Designing an antibody Fv against a response regulatory domain-containing protein

A phenylalanine on a helix stands out on this target, a response regulatory domain-containing protein, and both chains of the starting antibody gather around it. Every structure and binding outcome here comes from computation, not experiment.

Target: MTQKHSKLRVLVAGPPHVQAEFQRQVADLHAAFLFVCRTSDLSQLVRNQELVHVVVLPAALQKVGWWGLWNEICLLNPRPALLVYTHTASFQLWSSVLESGGYDVIVEPFTDEELQGAVLRAARSLEDESQDEFRDFLDE

Starting design: VH: EVQLVESGGGLVQPGGSLRLSCAASGYTFSDSSYHWVRQAPGKGLEWIGGIYPKNGKTIFSPKFKGRFTISADTSKNTAYLQMNSLRAEDTAVYYCARLAVDSAFGYWGQGTLVTVSS VL: DIQMTQSPSSLSASVGDRVTITCRASSSDVDIRVHWYQQKPGKAPKLLIYSASNLQSGVPSRFSGSRSGTDFTLTISSLQPEDFATYYCQQTLNTVTFGQGTKVEIK

Predicted structure:
Amino acid sequence: MTQKHSKLRVLVAGPPHVQAEFQRQVADLHAAFLFVCRTSDLSQLVRNQELVHVVVLPAALQKVGWWGLWNEICLLNPRPALLVYTHTASFQLWSSVLESGGYDVIVEPFTDEELQGAVLRAARSLEDESQDEFRDFLDE
Amino acid sequence: EVQLVESGGGLVQPGGSLRLSCAASGYTFSDSSYHWVRQAPGKGLEWIGGIYPKNGKTIFSPKFKGRFTISADTSKNTAYLQMNSLRAEDTAVYYCARLAVDSAFGYWGQGTLVTVSS
Amino acid sequence: DIQMTQSPSSLSASVGDRVTITCRASSSDVDIRVHWYQQKPGKAPKLLIYSASNLQSGVPSRFSGSRSGTDFTLTISSLQPEDFATYYCQQTLNTVTFGQGTKVEIK
């Protein structure tokens, strides 16, 4: 059975103020958001094989580092694009995220409009066989 | 295999500008970050900054932030260092390096000499 | 910014000697990553040791690295004539900083 036009699906892990900022800035993309604030909820989404195109992780959630969360999320197929956010930029975080196949690191406090751009660029970075699906996400 | 070739060095007058290039040979140019390190004559190594070409993001040493510009062109597998308002203390060999495991600088070019002198 | 204080600034040793070079980090962060490089005159640096103790491929086994607290050590177990060079430590945690270098001279 062929699905009709799919929305961009964005998983955002973190506290309510981060969730609200993503929803506010990314609203014009008509994205379907998956919001979690606990690692157990993230794990449940992975076990359910939820479709996720872009995942947004804090540097740590409930004392679990982003790397551990990302290793679990990589069990999803297809694998989503990764954005990590943090209060303090560091060379090790930046290099580690990018070398693990992540797309970008974003530093709080977020500036106006930067989150929509980051989500769009991350979605566009996905592999060739997914590109036609993702063109519809870009809100031509 | 992986090779990095710097170019664009030379003699320039104080106040002048110069753009250095780091041409990478490798299928995976956009999958790593590229960094500029300089070494003044008789001095130690000094990291300037780097770029991740996939997304264009840069990171700089606090000393150089706002002073030089780093860019990349993924279609040419090349990273760039733009230097403006050059001074005598900018005289150095400029190296390009690529990250390896655990953020170590595992691959280096042979360097290009910049001399700033009247 | 994490400072790397490298000692000694220079040393002279004979072929066969055990040589030890130390870098002290200004931070006790357990996540700090320290790497070691060899540079010969007129050449680019060459990675020897990454993440304190891991030997880079192609580097002779007489080179080793270790960490104790904020002190990072490069050891050459039996100095060879080709080991005449300057050695640098480097940290890559918050930014990238190099130690001042240690020049090793062979008597």

That phenylalanine is Phe91. Antibody residues are marked VH or VL and numbered sequentially along each chain; unmarked residues are the target's. Each candidate is compared with the working design, the best so far.

Q: VH Tyr52 lies against Trp94 and Leu98, VH Leu99 against Phe91 and Glu99, and VH Ser103 against Phe91. If they became Asn, Thr and Thr respectively, would binding suffer?

A: Yes, predicted binding suffers greatly, and no reliable pose emerges. Shrinking two large side chains may remove too much packing.

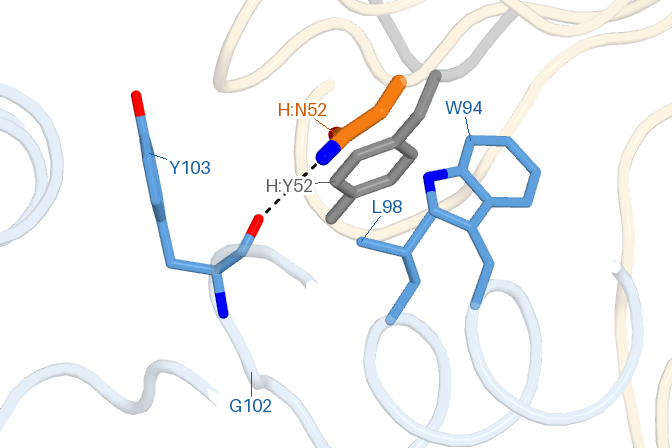
VH Tyr52 to Asn near Trp94 and Leu98, with the old side chain gray, the new one orange and target residues blue. Dashes in these pictures mark polar contacts in a single prediction; the description keeps to bonds found in a majority of the models.

Q: Starting from those same contacts, does VH Tyr52 to Phe with VH Ser103 to Arg lose or gain affinity?

A: It gains predicted affinity and becomes the working design. VH Phe52 touches Trp94, Leu98 and Glu99, while VH Arg103 lies along Phe91, Gln92 and Ser95 and hydrogen-bonds to Gln92. Broader contact at either position could explain the gain.

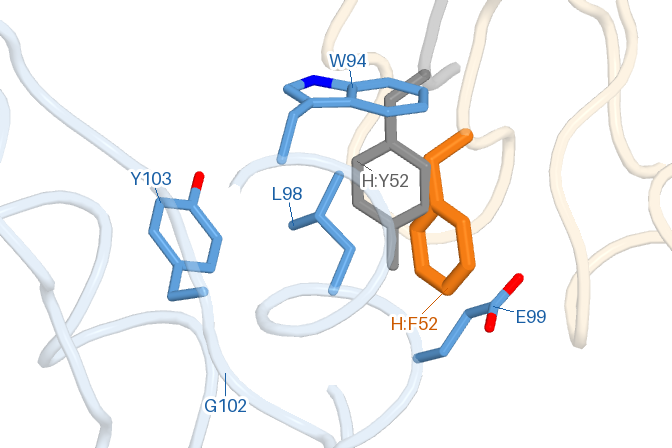
VH Tyr52 to Phe near Trp94, Leu98 and Glu99.

Q: With those new contacts in place, how does VH Phe52 to Tyr with VH Arg103 to Thr fare?

A: About equally in the model, so the working design stays. VH Tyr52 meets Trp94 and Leu98 and hydrogen-bonds to the Leu98 backbone, VH Thr103 touches only Phe91, and VL Arg33 reaches Gln92. Gains and losses may cancel.

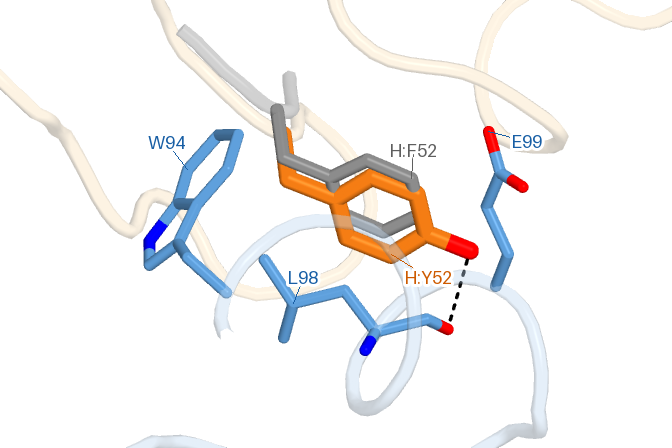
VH Phe52 to Tyr near Trp94, Leu98 and Glu99.

Q: VH Ser33 touches Trp94, and VH Arg103 spans Phe91, Gln92 and Ser95. Would binding suffer with VH Ser33 to Thr and VH Arg103 to Ser?

A: No, predicted binding improves greatly, and both changes are kept. VH Thr33 contacts Trp94 and Leu98 and hydrogen-bonds to Glu99 through backbone and side chain. VH Ser103 touches Phe91 and bonds to Ser95, while VH Phe52 leaves Trp94. Threonine's methyl and hydroxyl plausibly suit a greasy patch beside an acid, though neither change is tested alone.

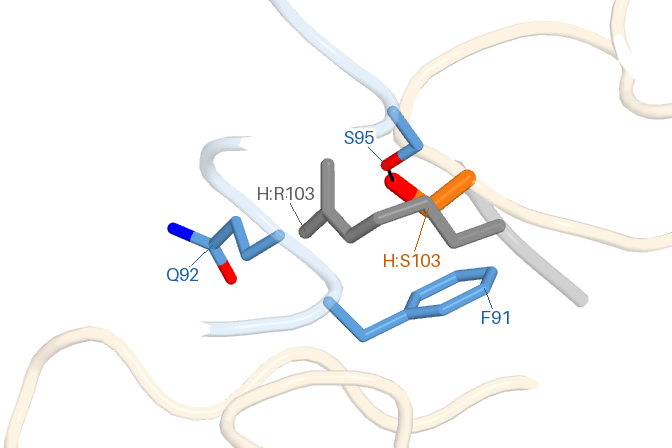
VH Arg103 to Ser near Phe91, Gln92 and Ser95.

Q: VH Thr33 holds Trp94, Leu98 and Glu99, VH Phe52 touches Leu98, and VH Lys54 touches Tyr103. Is affinity lost or gained with VH Thr33 to Ser, VH Phe52 to Lys and VH Lys54 to Arg?

A: Much predicted affinity is lost, and the pose is uncertain. Removing a methyl and placing a charge beside Leu98 may both hurt.

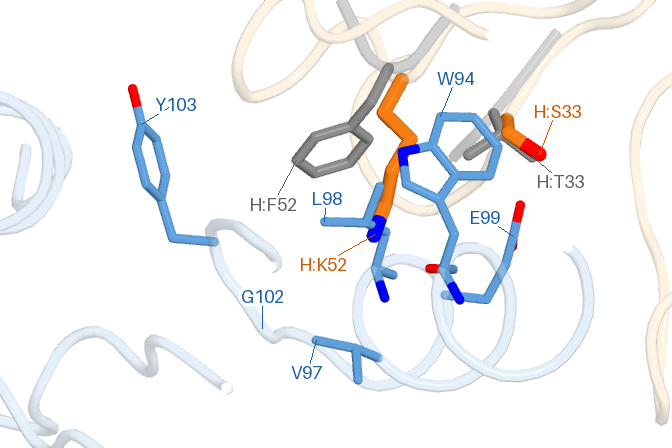
VH Phe52 to Lys and VH Thr33 to Ser, laid onto the earlier design's pose near Trp94, Leu98 and Glu99.

Q: VH Phe52 rests on Leu98, and VH Ser103 touches Phe91 and bonds to Ser95. How does VH Phe52 to Asp with VH Ser103 to Thr fare?

A: Far worse by prediction, with no dependable structure. A carboxylate is probably a poor partner for nonpolar Leu98.

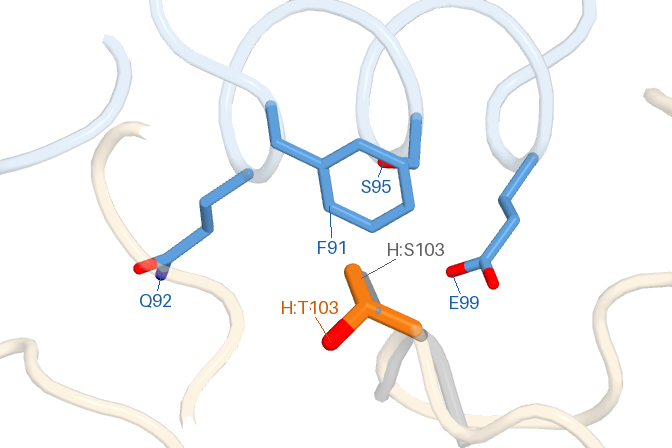
VH Ser103 to Thr near Phe91, Gln92 and Ser95.

Q: VH Leu99 contacts Phe91 and Glu99, while VL Arg33 grazes Gln92. Would VH Leu99 to Trp with VL Arg33 to Lys harm binding?

A: Yes, modelled binding drops sharply. VH Trp99 touches Phe91 and bonds to Ser95, and VL Lys33 meets Gln92, but VH Thr33 loses Leu98 and its bonds to Glu99. The bulky indole may push that region apart.

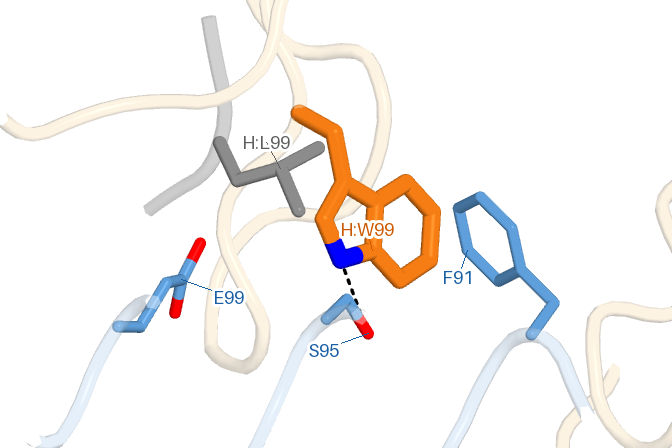
VH Leu99 to Trp near Phe91, Ser95 and Glu99.

Q: VH Thr33 engages Trp94, Leu98 and Glu99, VH Phe52 covers Leu98, and VL Arg33 skims Gln92. Does affinity fall or rise with VH Thr33 to Ser, VH Phe52 to Asn and VL Arg33 to Tyr?

A: Computed affinity falls steeply, and the antibody cannot be placed reliably. Reduced nonpolar cover for Leu98 is one possible cause.

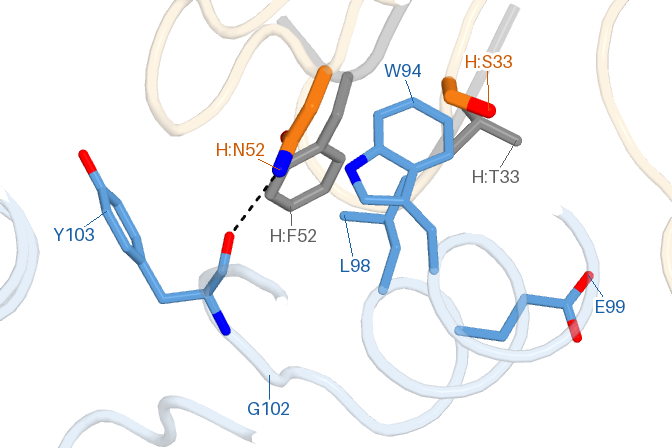
VH Phe52 to Asn and VH Thr33 to Ser near Trp94, Leu98 and Glu99.

Q: VH Phe52 meets Leu98, VH Leu99 meets Phe91 and Glu99, and VL Leu93 touches Gln92 and bonds backbone to backbone with Phe91 and Gln92. How do VH Phe52 to Tyr, VH Leu99 to Gln and VL Leu93 to Ile fare together?

A: Far worse in the prediction, which yields no trustworthy pose. Tyrosine is tolerated earlier, so suspicion falls on polar glutamine beside Phe91 or branched isoleucine beside the backbone bonds.

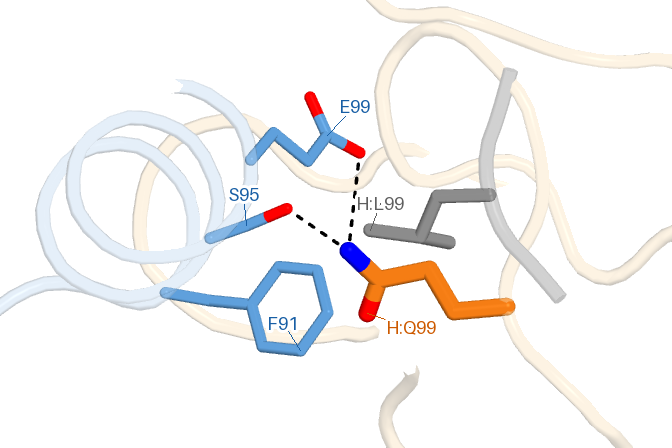
VH Leu99 to Gln near Phe91, Ser95 and Glu99.

Q: VH Phe105 sits against Phe91, which VL Thr95 only brushes. Would binding suffer with VH Phe105 to Tyr and VL Thr95 to Ile?

A: Yes, it is predicted to suffer badly. Both new residues scarcely reach Phe91, and VH Leu99 trades Phe91 for Ser95. The added hydroxyl or bulk may disturb the pocket around that ring.

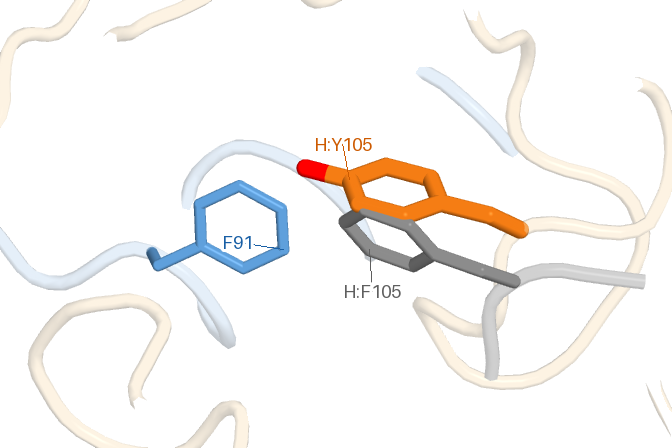
VH Phe105 to Tyr near Phe91.

Q: VH Phe52 contacts Leu98, while VH Leu99 and VL Val96 flank Phe91. Is affinity lost or gained with VH Phe52 to Ser, VH Leu99 to Gln and VL Val96 to Trp?

A: A large loss is predicted, without a credible pose. Lost packing, added polarity and crowding could each contribute.

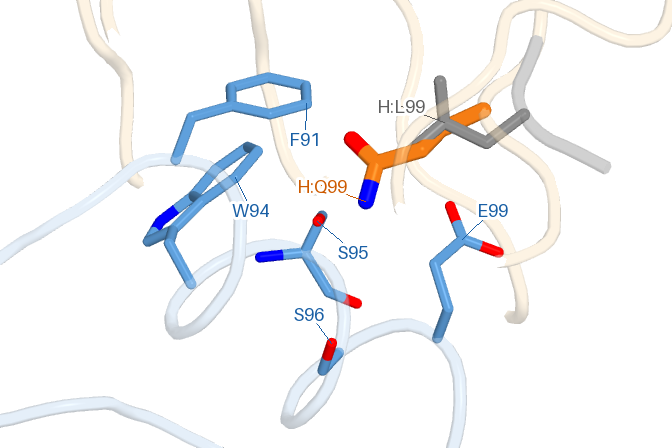
VH Leu99 to Gln, laid onto the earlier design's pose near Phe91, Ser95 and Glu99.

Q: VH Ile59 touches Phe91 and Trp94, VL Arg33 grazes Gln92, and VL Thr92 touches Phe91. How does a candidate with VH Ile59 to Val, VL Arg33 to Tyr and VL Thr92 to Asn fare?

A: It fares better in the model and becomes the working design. VL Tyr33 leans on Gln92, and VL Asn92 hydrogen-bonds to it while keeping Phe91. The VH Asp102 backbone also bonds to Gln92. VH Val59 keeps Trp94, but it and VH Phe105 release Phe91. Satisfying the Gln92 amide may outweigh those losses.

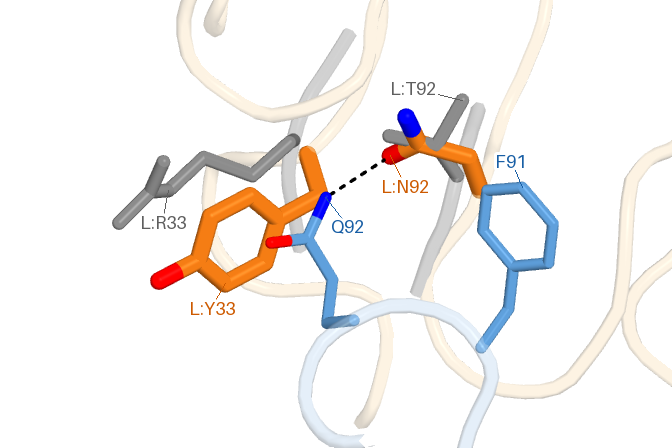
VL Thr92 to Asn and VL Arg33 to Tyr near Phe91 and Gln92.

Q: VH Asp31 hardly reaches Leu98, and VH Phe52 now covers Leu98 and Tyr103. Would VH Asp31 to Asn with VH Phe52 to Arg harm binding?

A: Yes, predicted binding is much weaker. VH Asn31 stays peripheral, while VH Arg52 touches Leu98 and bonds to the Leu98 and Gly102 backbones. However, VH Thr33 loses Leu98, VH Lys54 loses Tyr103 and VH Leu99 loses Phe91. The new bonds apparently cannot repay that packing.

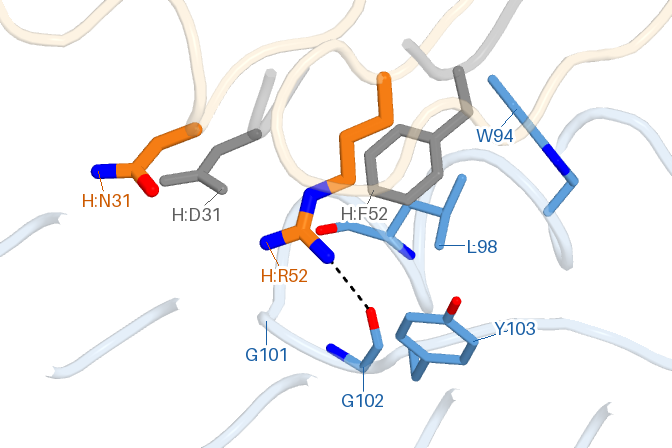
VH Phe52 to Arg and VH Asp31 to Asn near Leu98, Gly102 and Tyr103.

Q: VH Asn55 hydrogen-bonds to Asp104 and the Tyr103 backbone, and VL Asn92 touches Phe91 and bonds to Gln92. Does VH Asn55 to Arg with VL Asn92 to Leu lose or gain affinity?

A: It loses heavily in computed affinity, leaving the pose unresolved. Leucine's side chain cannot hydrogen-bond, and arginine may be too long to replace a short amide.

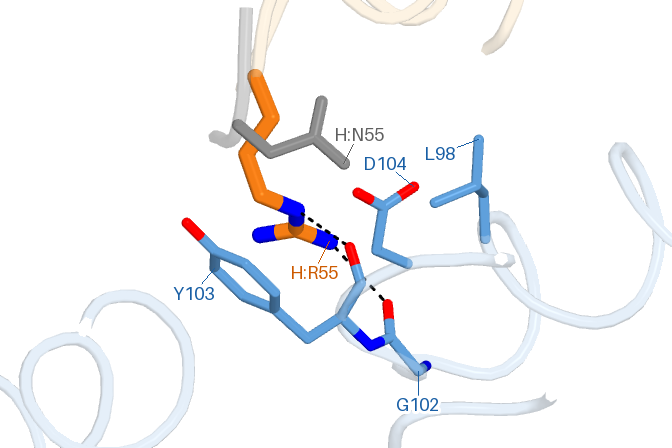
VH Asn55 to Arg near Tyr103 and Asp104.

Q: VH Thr33 touches Trp94 and Leu98 and bonds to Glu99, while VH Ser103 bonds to Ser95. How does VH Thr33 to Ile with VH Ser103 to Val fare?

A: Far worse, as modelled. VH Ile33 contacts Trp94, Ser95 and Leu98 and keeps its backbone bond to Glu99, and VH Val103 touches Ser95. Both hydroxyl bonds vanish, however, and VH Leu99 slips off Phe91. Nonpolar contact seems a poor substitute here.

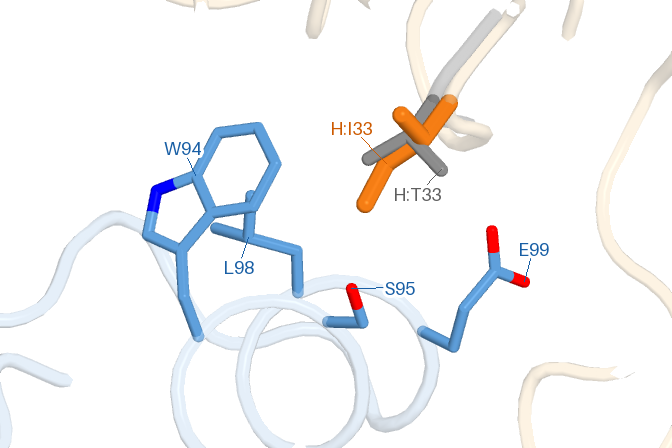
VH Thr33 to Ile near Trp94, Ser95, Leu98 and Glu99.

Q: VH Leu99 meets Phe91 and Glu99, and VL Asn92 meets Phe91 and Gln92. If both became Thr, would binding suffer?

A: Yes, a severe drop is predicted, with no settled pose. Earlier working designs tolerate VL Thr92, so the shorter, more polar VH Thr99 is the likelier cause.

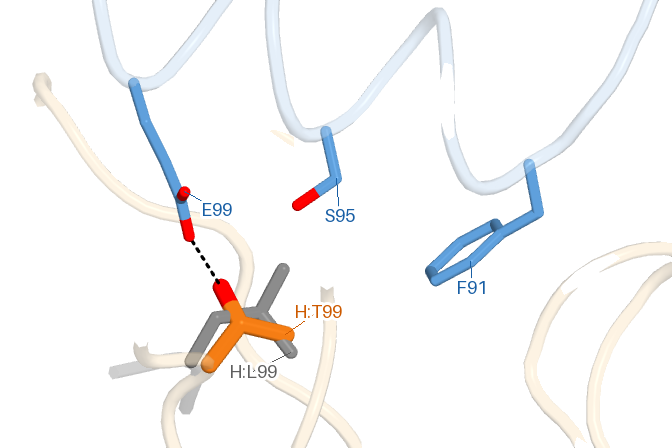
VH Leu99 to Thr near Phe91, Ser95 and Glu99.

Q: VH Phe52 covers Leu98 and Tyr103, VH Asn55 bonds to Tyr103 and Asp104, and VH Ser103 bonds to Ser95. Does affinity fall or rise with VH Phe52 to Leu, VH Asn55 to His and VH Ser103 to Thr?

A: Predicted affinity falls a long way. VH Leu52 keeps only Leu98, VH His55 touches Tyr103 without hydrogen bonds, and VH Thr103 bonds to Gln92, which the VH Asp102 backbone releases. A looser hold around Tyr103 may be responsible.

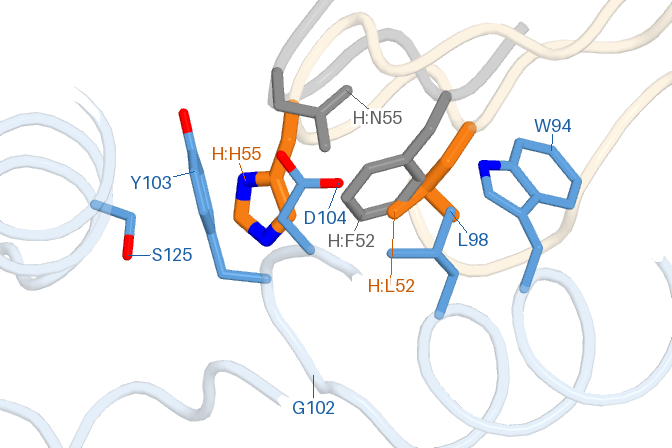
VH Asn55 to His and VH Phe52 to Leu near Leu98, Tyr103 and Asp104.

The best design overall carries VH Ser33 to Thr, VH Tyr52 to Phe, VH Ile59 to Val, VL Arg33 to Tyr and VL Thr92 to Asn. It is predicted to bind far better than the start, with a confidently modelled interface.

Final design: VH: EVQLVESGGGLVQPGGSLRLSCAASGYTFSDSTYHWVRQAPGKGLEWIGGIFPKNGKTVFSPKFKGRFTISADTSKNTAYLQMNSLRAEDTAVYYCARLAVDSAFGYWGQGTLVTVSS VL: DIQMTQSPSSLSASVGDRVTITCRASSSDVDIYVHWYQQKPGKAPKLLIYSASNLQSGVPSRFSGSRSGTDFTLTISSLQPEDFATYYCQQNLNTVTFGQGTKVEIK

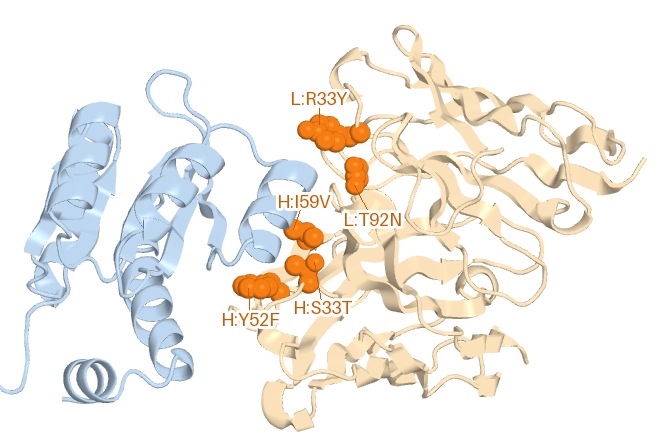
The final complex, with the target pale blue, the binder pale orange and side chains that differ from the start as orange spheres.

The predictions favor a snug, largely nonpolar pocket for Phe91, lined by VH His35, VH Trp47, VH Leu99 and VL Val96, with backbone bonds from VL Leu93 and VL Asn94. Over Trp94 and Leu98, they favor compact packing from VH Thr33 and VH Val59 and an aromatic ring at VH position 52.

Around that core, they favor short hydrogen-bonding side chains: VH Thr33 for Glu99, VH Ser103 for Ser95, VH Asn55 for Tyr103 and Asp104, and VL Asn92 for Gln92, with VL Tyr33 alongside. VH Lys57 adds a salt bridge to Asp104, though it lies near the like charge of Arg121.

Because the changes come in groups, individual preferences remain inferences. Still, the predictions argue against small or charged residues at VH position 52, polar or oversized replacements for VH Leu99, and trading well-placed hydroxyls and amides for bulk.